# Design review: an antibody Fv against a Bacteroides PqqD family protein

The starting design is an antibody Fv that sits across a loop and the neighboring strands of its target, a PqqD family protein from Bacteroides.

Target sequence: MKIKQGFILHRIGDDYIIMQDGSSNVDFSKVISLNQTSAMLWQEIENKEFDTDSVTEALTSRYDVDNESARRDAQKFIDSLDREGIIE

Starting design: VH: QVQLQQSGPRLVRPSQTLSLTCAISGDSVTTDLILWSWIRQSPSRGLEWLGRTYYNSEWHNDYAVSVKSRITVNPDTSRNQFTLQLNSVTPEDTALYYCARGFVAKNAFEIWGQGTLVTVSS VL: QSALTQPASVSGSPGQSITISCTGTSSNVGYRDFVSWYQQHPDKAPKVLLYEVSKRASGVSSRFSGSKSGNTASLTISGLQAEDQADYHCSSIASGNQMVFGGGTKLTVL

Here is the predicted structure of the unmutated complex.
């Protein structure tokens, strides 16, 4: 799986969002909010091939979490991006 | 610690242009993806969003359909403020006008100016 | 005419819970989860309570909660207090990058 081109992570204060930057007006119905953990996961995967295993490892290497919990969170993160049409 | 301070005339004659200014402290009007909006309130209509300006690669505007033909919202980067111009006003434009700050992720108005009551009358 | 429908008034006694509805269409409240709620005391600017349906703004009491089902969003105030007496407004994104408001609800604390 890969992130589609043109989706950019922005940090605004303590908030993180994903949107497509451009010269046209922003479509505010397609802005996605991320929490801090999901923003870290985005930074790990935005420029490479990834799968559920690689996202699970990104969680277990950085947080004190068991593999089963990390895998559920990784799948939930991937599913949310897929629902928004961000994954190819 | 972001604050919005409004200024402008409180009485405007019919057919003239209503002009209001919103000065920003604690932030820059050029901050990426911060939405600088104008909202008005009247007894007959309640709260009504009028439009916004924001920076993302360049300056953009979105305007409410009801006023789109008469409204302009502009940043003033040198004075760190933004303005409302509403042309060809009628008594139905009499309202309490607010400026507000939000950002794109929340689609909400988190910080409001103090309000300016503008009366459109002869 | 407000784009979103709220009851004109609601009332409750101290300690009770009340709910204020905000009904729109599939092109606004039902469009995305970008509904916000504002409290407005007399002669004051509105103050944001909730955004994204259910997220509390900084410093807002957990007595305020929000939900949405279909085209209707709801604000619930539990443990009603005298200072909760105010006007309450809902807002939503709408198609075409529009922002719309409800007509407002006057809450009276008896």
């Amino acid at each position: 799986m890969k992130i589609k081109q043109g989706f950019i992570l922005h940090r605004i204060g303590d908030d993180y969002i994903i949107m497509q930057d451009g010269s046209s007006n922003v479509d505010f119905s397609k802005v996605i909010s991320l929490n801090q953990t999901s923003a870290m996961l985005w930074q790990e995967i935005e420029n490479k091939e990834f799968d559920t295993d690689s996202v699970t490892e990104a969680l277990t290497s950085r947080y004190d979490v068991d593999n089963e919990s990390a895998r559920r969170d990784a799948q939930k993160f991937i599913d949310s991006l897929d629902r928004e049409g961000i994954i190819e | 610690q972001v604050q919005l301070q409004q200024s402008g005339p409180r009485l405007v004659r019919p057919s003239q242009t209503l002009s209001l200014t919103c000065a920003i402290s604690g932030d820059s009007v050029t901050t990426d993806l911060i939405l600088w909006s104008w909202i008005r309130q009247s007894p007959s209509r309640g709260l009504e969003w009028l439009g916004r300006t924001y920076y993302n690669s360049e300056w953009h505007n979105d305007y409410a359909v009801s006023v789109k033909s008469r409204i302009t919202v502009n940043p003033d980067t040198s004075r760190n403020q933004f303005t409302l111009q509403l042309n060809s006003v009628t008594p139905e434009d009499t309202a309490l006008y607010y400026c507000a700050r939000g950002f794109v992720a929340k689609n909400a108005f988190e910080i409001w100016g103090q309000g300016t009551l503008v009366t459109v009358s002869s | 005419q407000s784009a979103l429908t709220q009851p004109a008034s609601v009332s409750g006694s101290p300690g009770q819970s009340i709910t204020i509805s905000c009904t729109g269409t599939s092109s606004n409240v039902g469009y995305r989860d970008f509904v916000s709620w504002y409290q407005q005391h007399p002669d004051k600017a509105p103050k944001v309570l909730l955004y994204e349906v259910s997220k509390r703004a900084s410093g807002v009491s957990s007595r305020f909660s929000g939900s949405k089902s279909g085209n209707t969003a709801s604000l619930t105030i539990s443990g009603l207090q005298a200072e909760d007496q105010a006007d309450y407004h809902c807002s939503s994104i709408a198609s075409g990058n529009q922002m719309v408001f409800g007509g407002g609800t006057k809450l009276t604390v008896l």

Binder residues are marked HC (heavy chain) or LC (light chain), and unmarked residues are the target's. Numbering is sequential along each chain.

HC L35, HC R52, HC Y54, HC V104, LC I93 and LC N97 gather around F28 in the target loop. CDR-H2 follows S23 to V26, while HC L33 rests on the strand residues H10, I12 and M19. Salt bridges join HC K106 to D15 and LC R32 to E84.

All structures and outcomes here are computed, and none is measured in a lab.

## Round 1: HC Y54→M and HC V104→M

HC Y54 hydrogen-bonds to the V26 backbone and lies against V26 and F28, while HC V104 also touches F28. With methionine at both positions, predicted affinity falls. The complex cannot be modelled reliably, so contacts do not explain the loss or divide it between the substitutions. The start remains the running best.

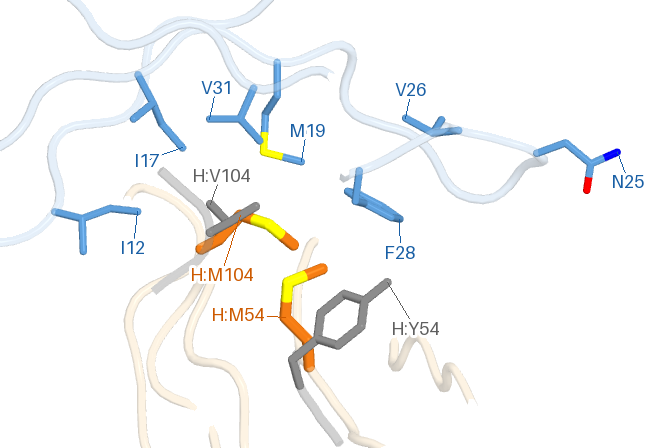
HC Y54→M and HC V104→M, with old side chains gray, new ones orange, and target residues including V26 and F28 blue. These views use one predicted model apiece and draw its polar contacts as dashes; a bond that most other predictions lack is treated as absent in the text.

## Round 2: HC K106→N

Asparagine replaces the lysine that pairs with D15. The modelled interaction is about as strong as before, and the substitution is set aside. Asparagine makes no lasting target contact, suggesting that the lysine's salt bridge contributes little.

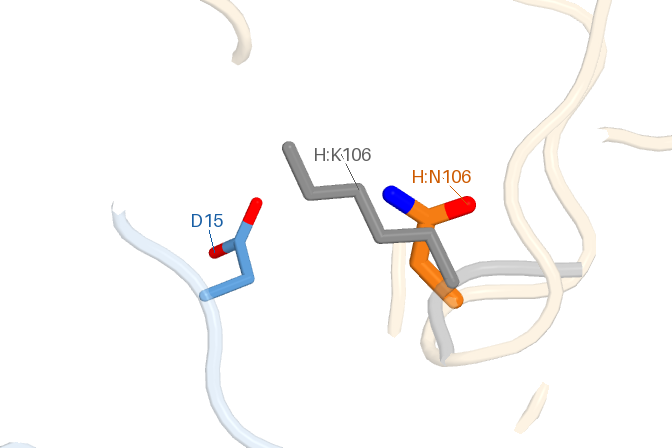
HC K106→N beside target D15.

## Round 3: HC N56→V

HC N56 only grazes M19, D21, G22 and V26. Valine here is computed to be unfavorable and is not kept. No reliable pose is available to show why, though a branched, nonpolar residue may suit this CDR-H2 loop poorly.

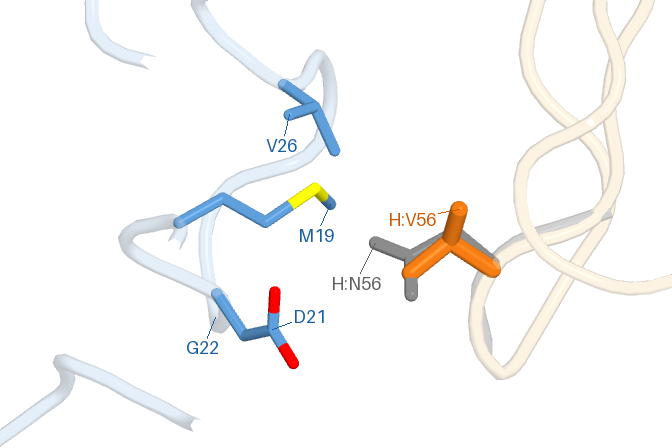
HC N56→V with target M19, D21, G22 and V26.

## Round 4: HC K106→R

The lysine opposite D15 now becomes arginine. Predicted affinity rises, making this the running best. The salt bridge persists, and since asparagine made little difference, the gain probably reflects a better fit of arginine's broad guanidinium group to the carboxylate.

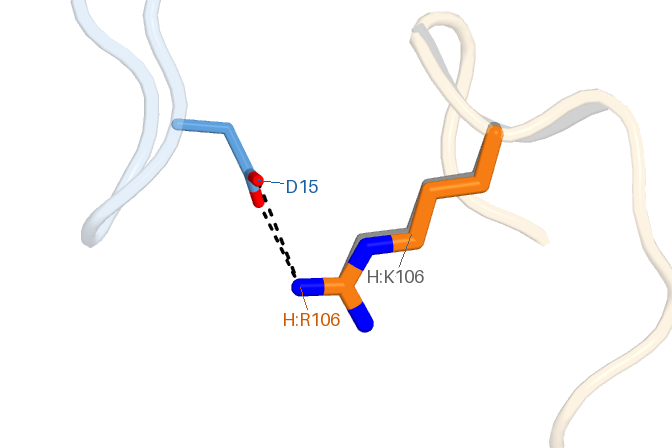
HC K106→R beside target D15.

## Round 5: HC V104→H

Histidine replaces a valine that sits against F28 and V31. The modelled interaction gets weaker, so valine stays. Histidine keeps those contacts and reaches I12 and I17, and LC I93 meets S29, but LC N97 no longer lies against F28. A larger, polar ring likely fits this hydrophobic patch badly, despite touching more of it.

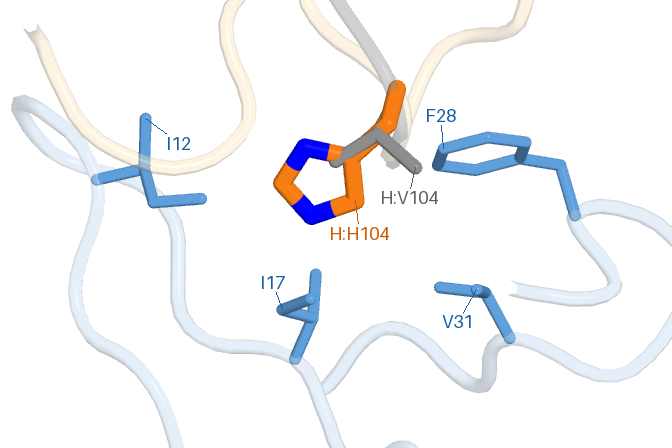
HC V104→H among target I12, I17, F28 and V31.

## Round 6: LC Y31→L

LC Y31 rests against S29. Leucine is computed to be favorable and joins the running best. It keeps the S29 contact, while LC I93 leaves F28 and LC E52 comes near the like-charged D15. These shifts do not explain the gain; perhaps the smaller side chain is easier to accommodate.

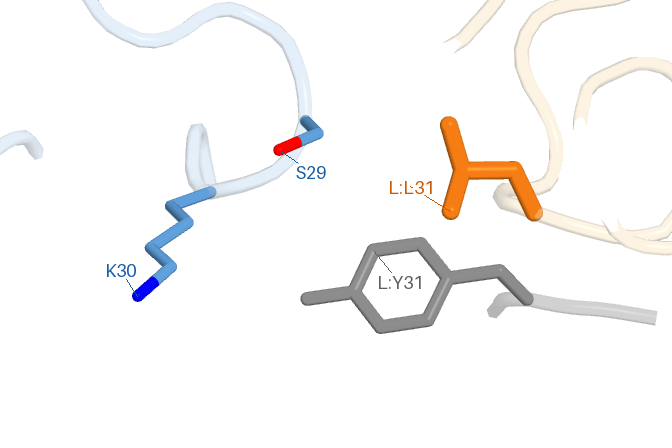
LC Y31→L with target S29 and K30.

## Round 7: HC A105→L

Leucine takes the place of an alanine in contact with D15. Predicted affinity falls sharply, and alanine is retained. Leucine touches D15, I17 and S33, but the salt bridge from LC R32 to E84 is lost. The added bulk may shift how the Fv is seated.

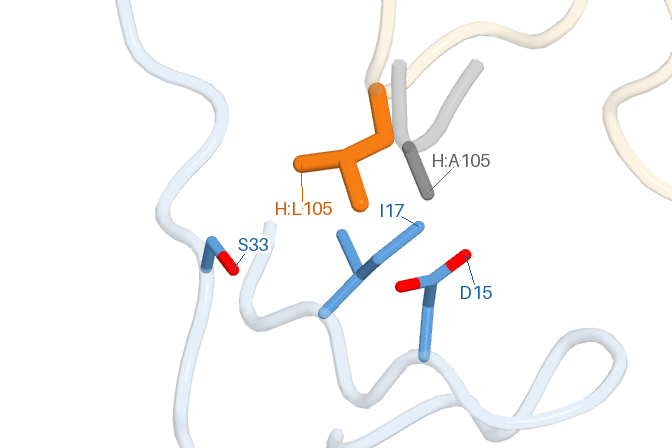
HC A105→L with target D15, I17 and S33.

## Round 8: HC Y54→M

This substitution, now made alone, removes the tyrosine that contacts V26 and F28. It is computed to be unfavorable and is dropped. Methionine still touches F28 but cannot hydrogen-bond to the V26 backbone as tyrosine does, and HC N61 and HC D62 lose their hydrogen bonds to N25. Tyrosine appears to hold this stretch of target loop against CDR-H2.

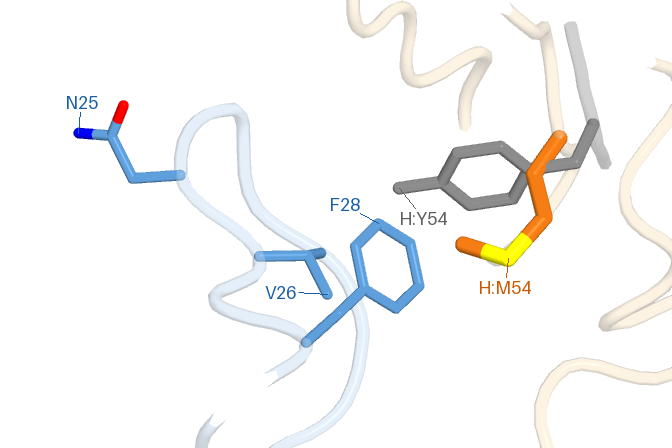
HC Y54→M with target N25, V26 and F28.

## Round 9: HC N61→Q

HC N61 hydrogen-bonds to N25 through its own backbone. With glutamine, predicted affinity holds about level, and the running best stands. The bond survives, as expected for a contact that does not use the side chain.

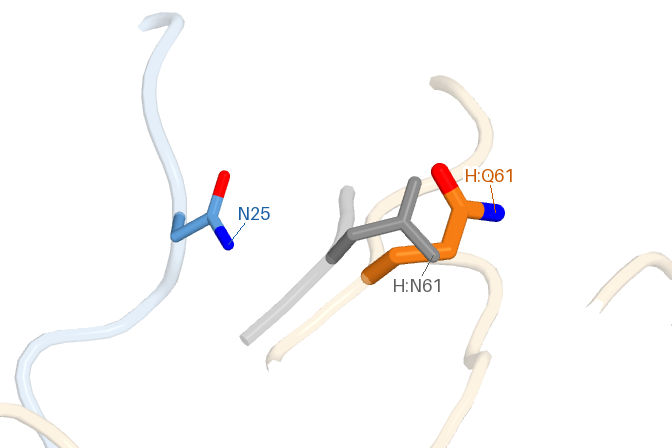
HC N61→Q beside target N25.

## Round 10: HC H60→N

The histidine at HC 60 lies against S24 and N25. The modelled interaction gets stronger with asparagine, which is carried forward. Its amide hydrogen-bonds to the backbone of both residues and to the S24 side chain. HC Y54 also gains a bond to N25 and HC N56 one to the S24 backbone, though HC N61 loses its bond to N25. The compact amide probably lets the loop settle into a better polar network.

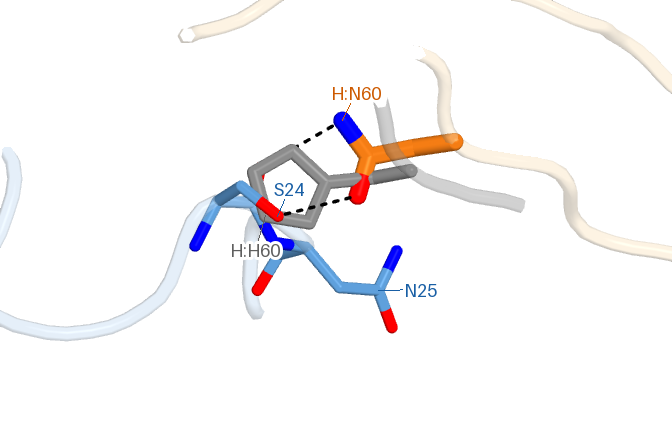
HC H60→N with target S24 and N25.

## Round 11: HC E58→R

This charge reversal replaces a glutamate that touches and hydrogen-bonds to S24. Predicted affinity falls, leaving the running best unchanged. Arginine bonds to the backbone of S23 and S24, and HC N61 regains its bond, but the new bonds from HC Y54 and HC N56 disappear. Disturbing that network likely costs more than arginine adds.

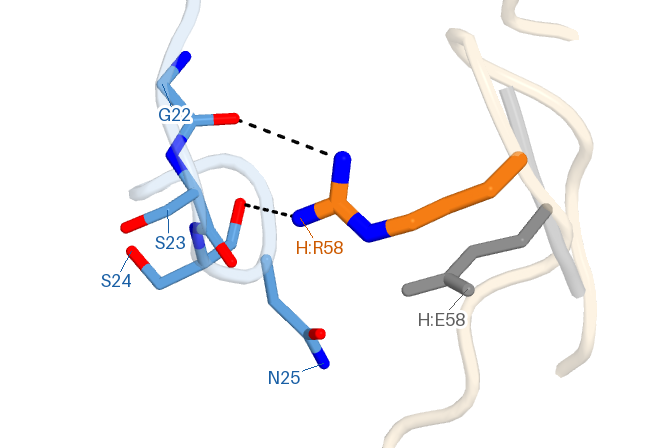
HC E58→R with target G22, S23, S24 and N25.

## Round 12: HC F103→S and HC N107→M

In the running best, HC F103 only brushes I12 and D15, and HC N107 contacts F28. The pair of substitutions is computed to be favorable, and both are kept. Serine stays at the fringe of I12, methionine lies against F28, LC R32 gains a bond to the V31 backbone, and LC E52 is no longer close to D15. Methionine may be a better partner for the aromatic ring, but neither substitution is tested alone.

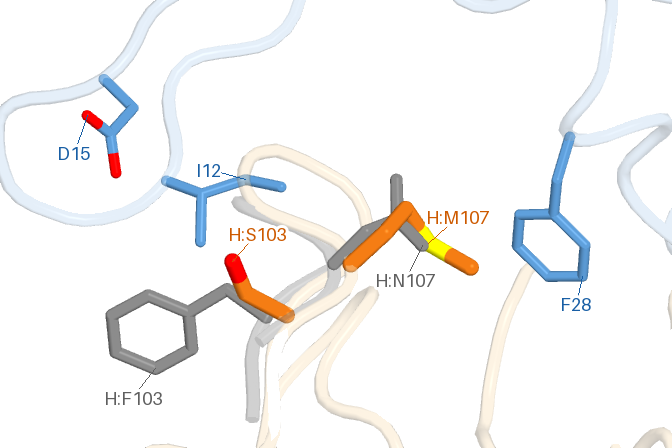
HC F103→S and HC N107→M with target I12, D15 and F28.

## Round 13: LC F34→R

Arginine replaces a phenylalanine that leans on V31. The modelled interaction hardly changes, so phenylalanine stays. Arginine hydrogen-bonds to S33 and the V31 backbone, while LC R32 loses its own bond to V31, which looks like an even trade.

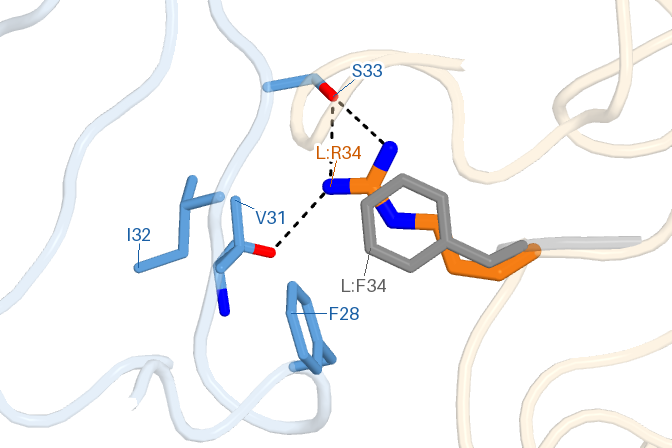
LC F34→R with target F28, V31, I32 and S33.

## Round 14: HC L35→Y and LC N97→R

Both original residues touch F28, and LC N97 also hydrogen-bonds to the backbone of V26 and F28. The modelled interaction gets much weaker, and the pair is discarded. Tyrosine only skims V26 and F28, while arginine touches N25 and F28 without the backbone bonds. HC Y54 and HC V104 also lose contact with F28. The pocket around that ring seems disrupted, though either substitution could be responsible.

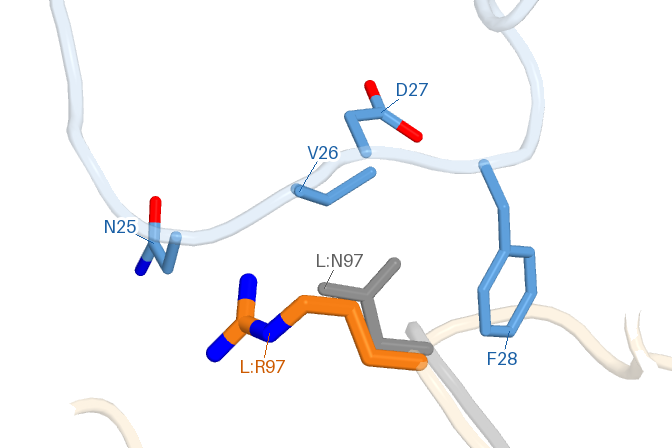
LC N97→R with target N25, V26, D27 and F28.

## Round 15: HC R52→S

HC R52 flanks F28. Shortening it to serine leaves predicted affinity roughly unchanged, and arginine is retained. Serine has no stable target contact. F28 loses HC L35, HC Y54 and HC V104 but meets HC D62 and LC I93, so alternative packing may compensate.

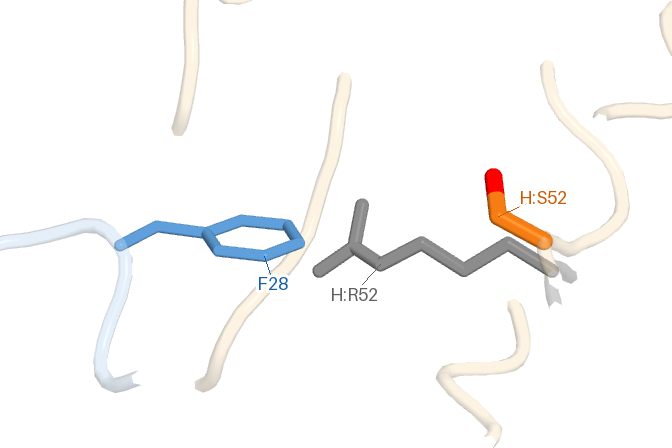
HC R52→S beside target F28.

## Round 16: LC E52→T

LC E52 hydrogen-bonds to S33. Threonine is computed to be about neutral and is not adopted. It makes no persistent contact with the target, which suggests that this bond is dispensable.

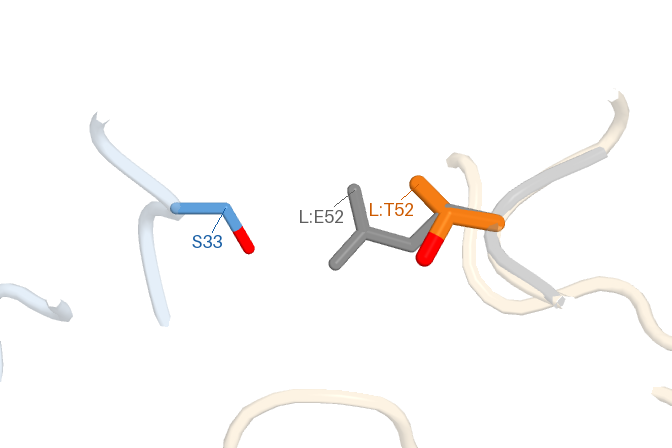
LC E52→T beside target S33.

## The overall best design

The best design is the one from round 12, carrying HC H60→N, HC F103→S, HC K106→R, HC N107→M and LC Y31→L. Its predicted interaction is far stronger than that of the start, and its interface is modelled with confidence.

Final design: VH: QVQLQQSGPRLVRPSQTLSLTCAISGDSVTTDLILWSWIRQSPSRGLEWLGRTYYNSEWNNDYAVSVKSRITVNPDTSRNQFTLQLNSVTPEDTALYYCARGSVARMAFEIWGQGTLVTVSS VL: QSALTQPASVSGSPGQSITISCTGTSSNVGLRDFVSWYQQHPDKAPKVLLYEVSKRASGVSSRFSGSKSGNTASLTISGLQAEDQADYHCSSIASGNQMVFGGGTKLTVL

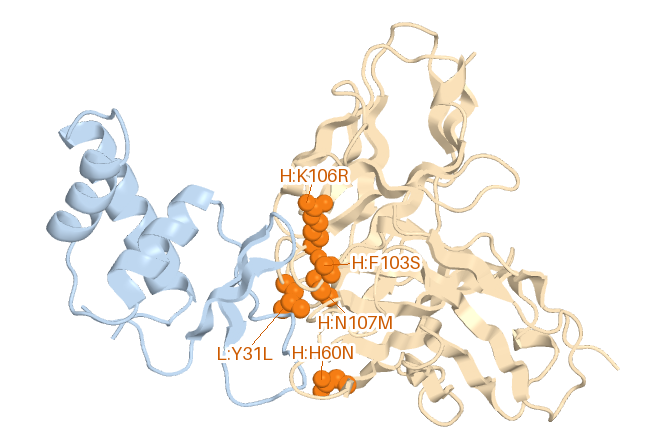
The whole final complex, with the target pale blue, the binder pale orange, and side chains that differ from the start as orange spheres.

## What this target wants from a binder

The predictions favor a close-fitting, largely nonpolar pocket for F28, next to polar groups that hydrogen-bond to the target loop. Valine at HC 104 and methionine at HC 107 line that pocket, although the methionine is supported only together with serine at HC 103. Tyrosine at HC 54 and asparagine at LC 97 both touch the ring and bond to the target backbone.

Along S24 and N25, the preferred residues are asparagine at HC 56 and HC 60 and glutamate at HC 58. Near D15, the predictions favor arginine at HC 106 beside a small residue at HC 105. Leucine at LC 31 suits S29 better than tyrosine. HC L33 on the strands and LC R32 opposite E84 remain in the final interface but are untested, while HC 52, HC 61, LC 34 and LC 52 tolerate the replacements tried.

The predictions argue against bulk at HC 105, a polar ring at HC 104, replacing HC L35 and LC N97 together with larger residues, and disturbing the CDR-H2 hydrogen bonds. Extra contacts from a bigger side chain tend not to help when neighboring residues lose theirs.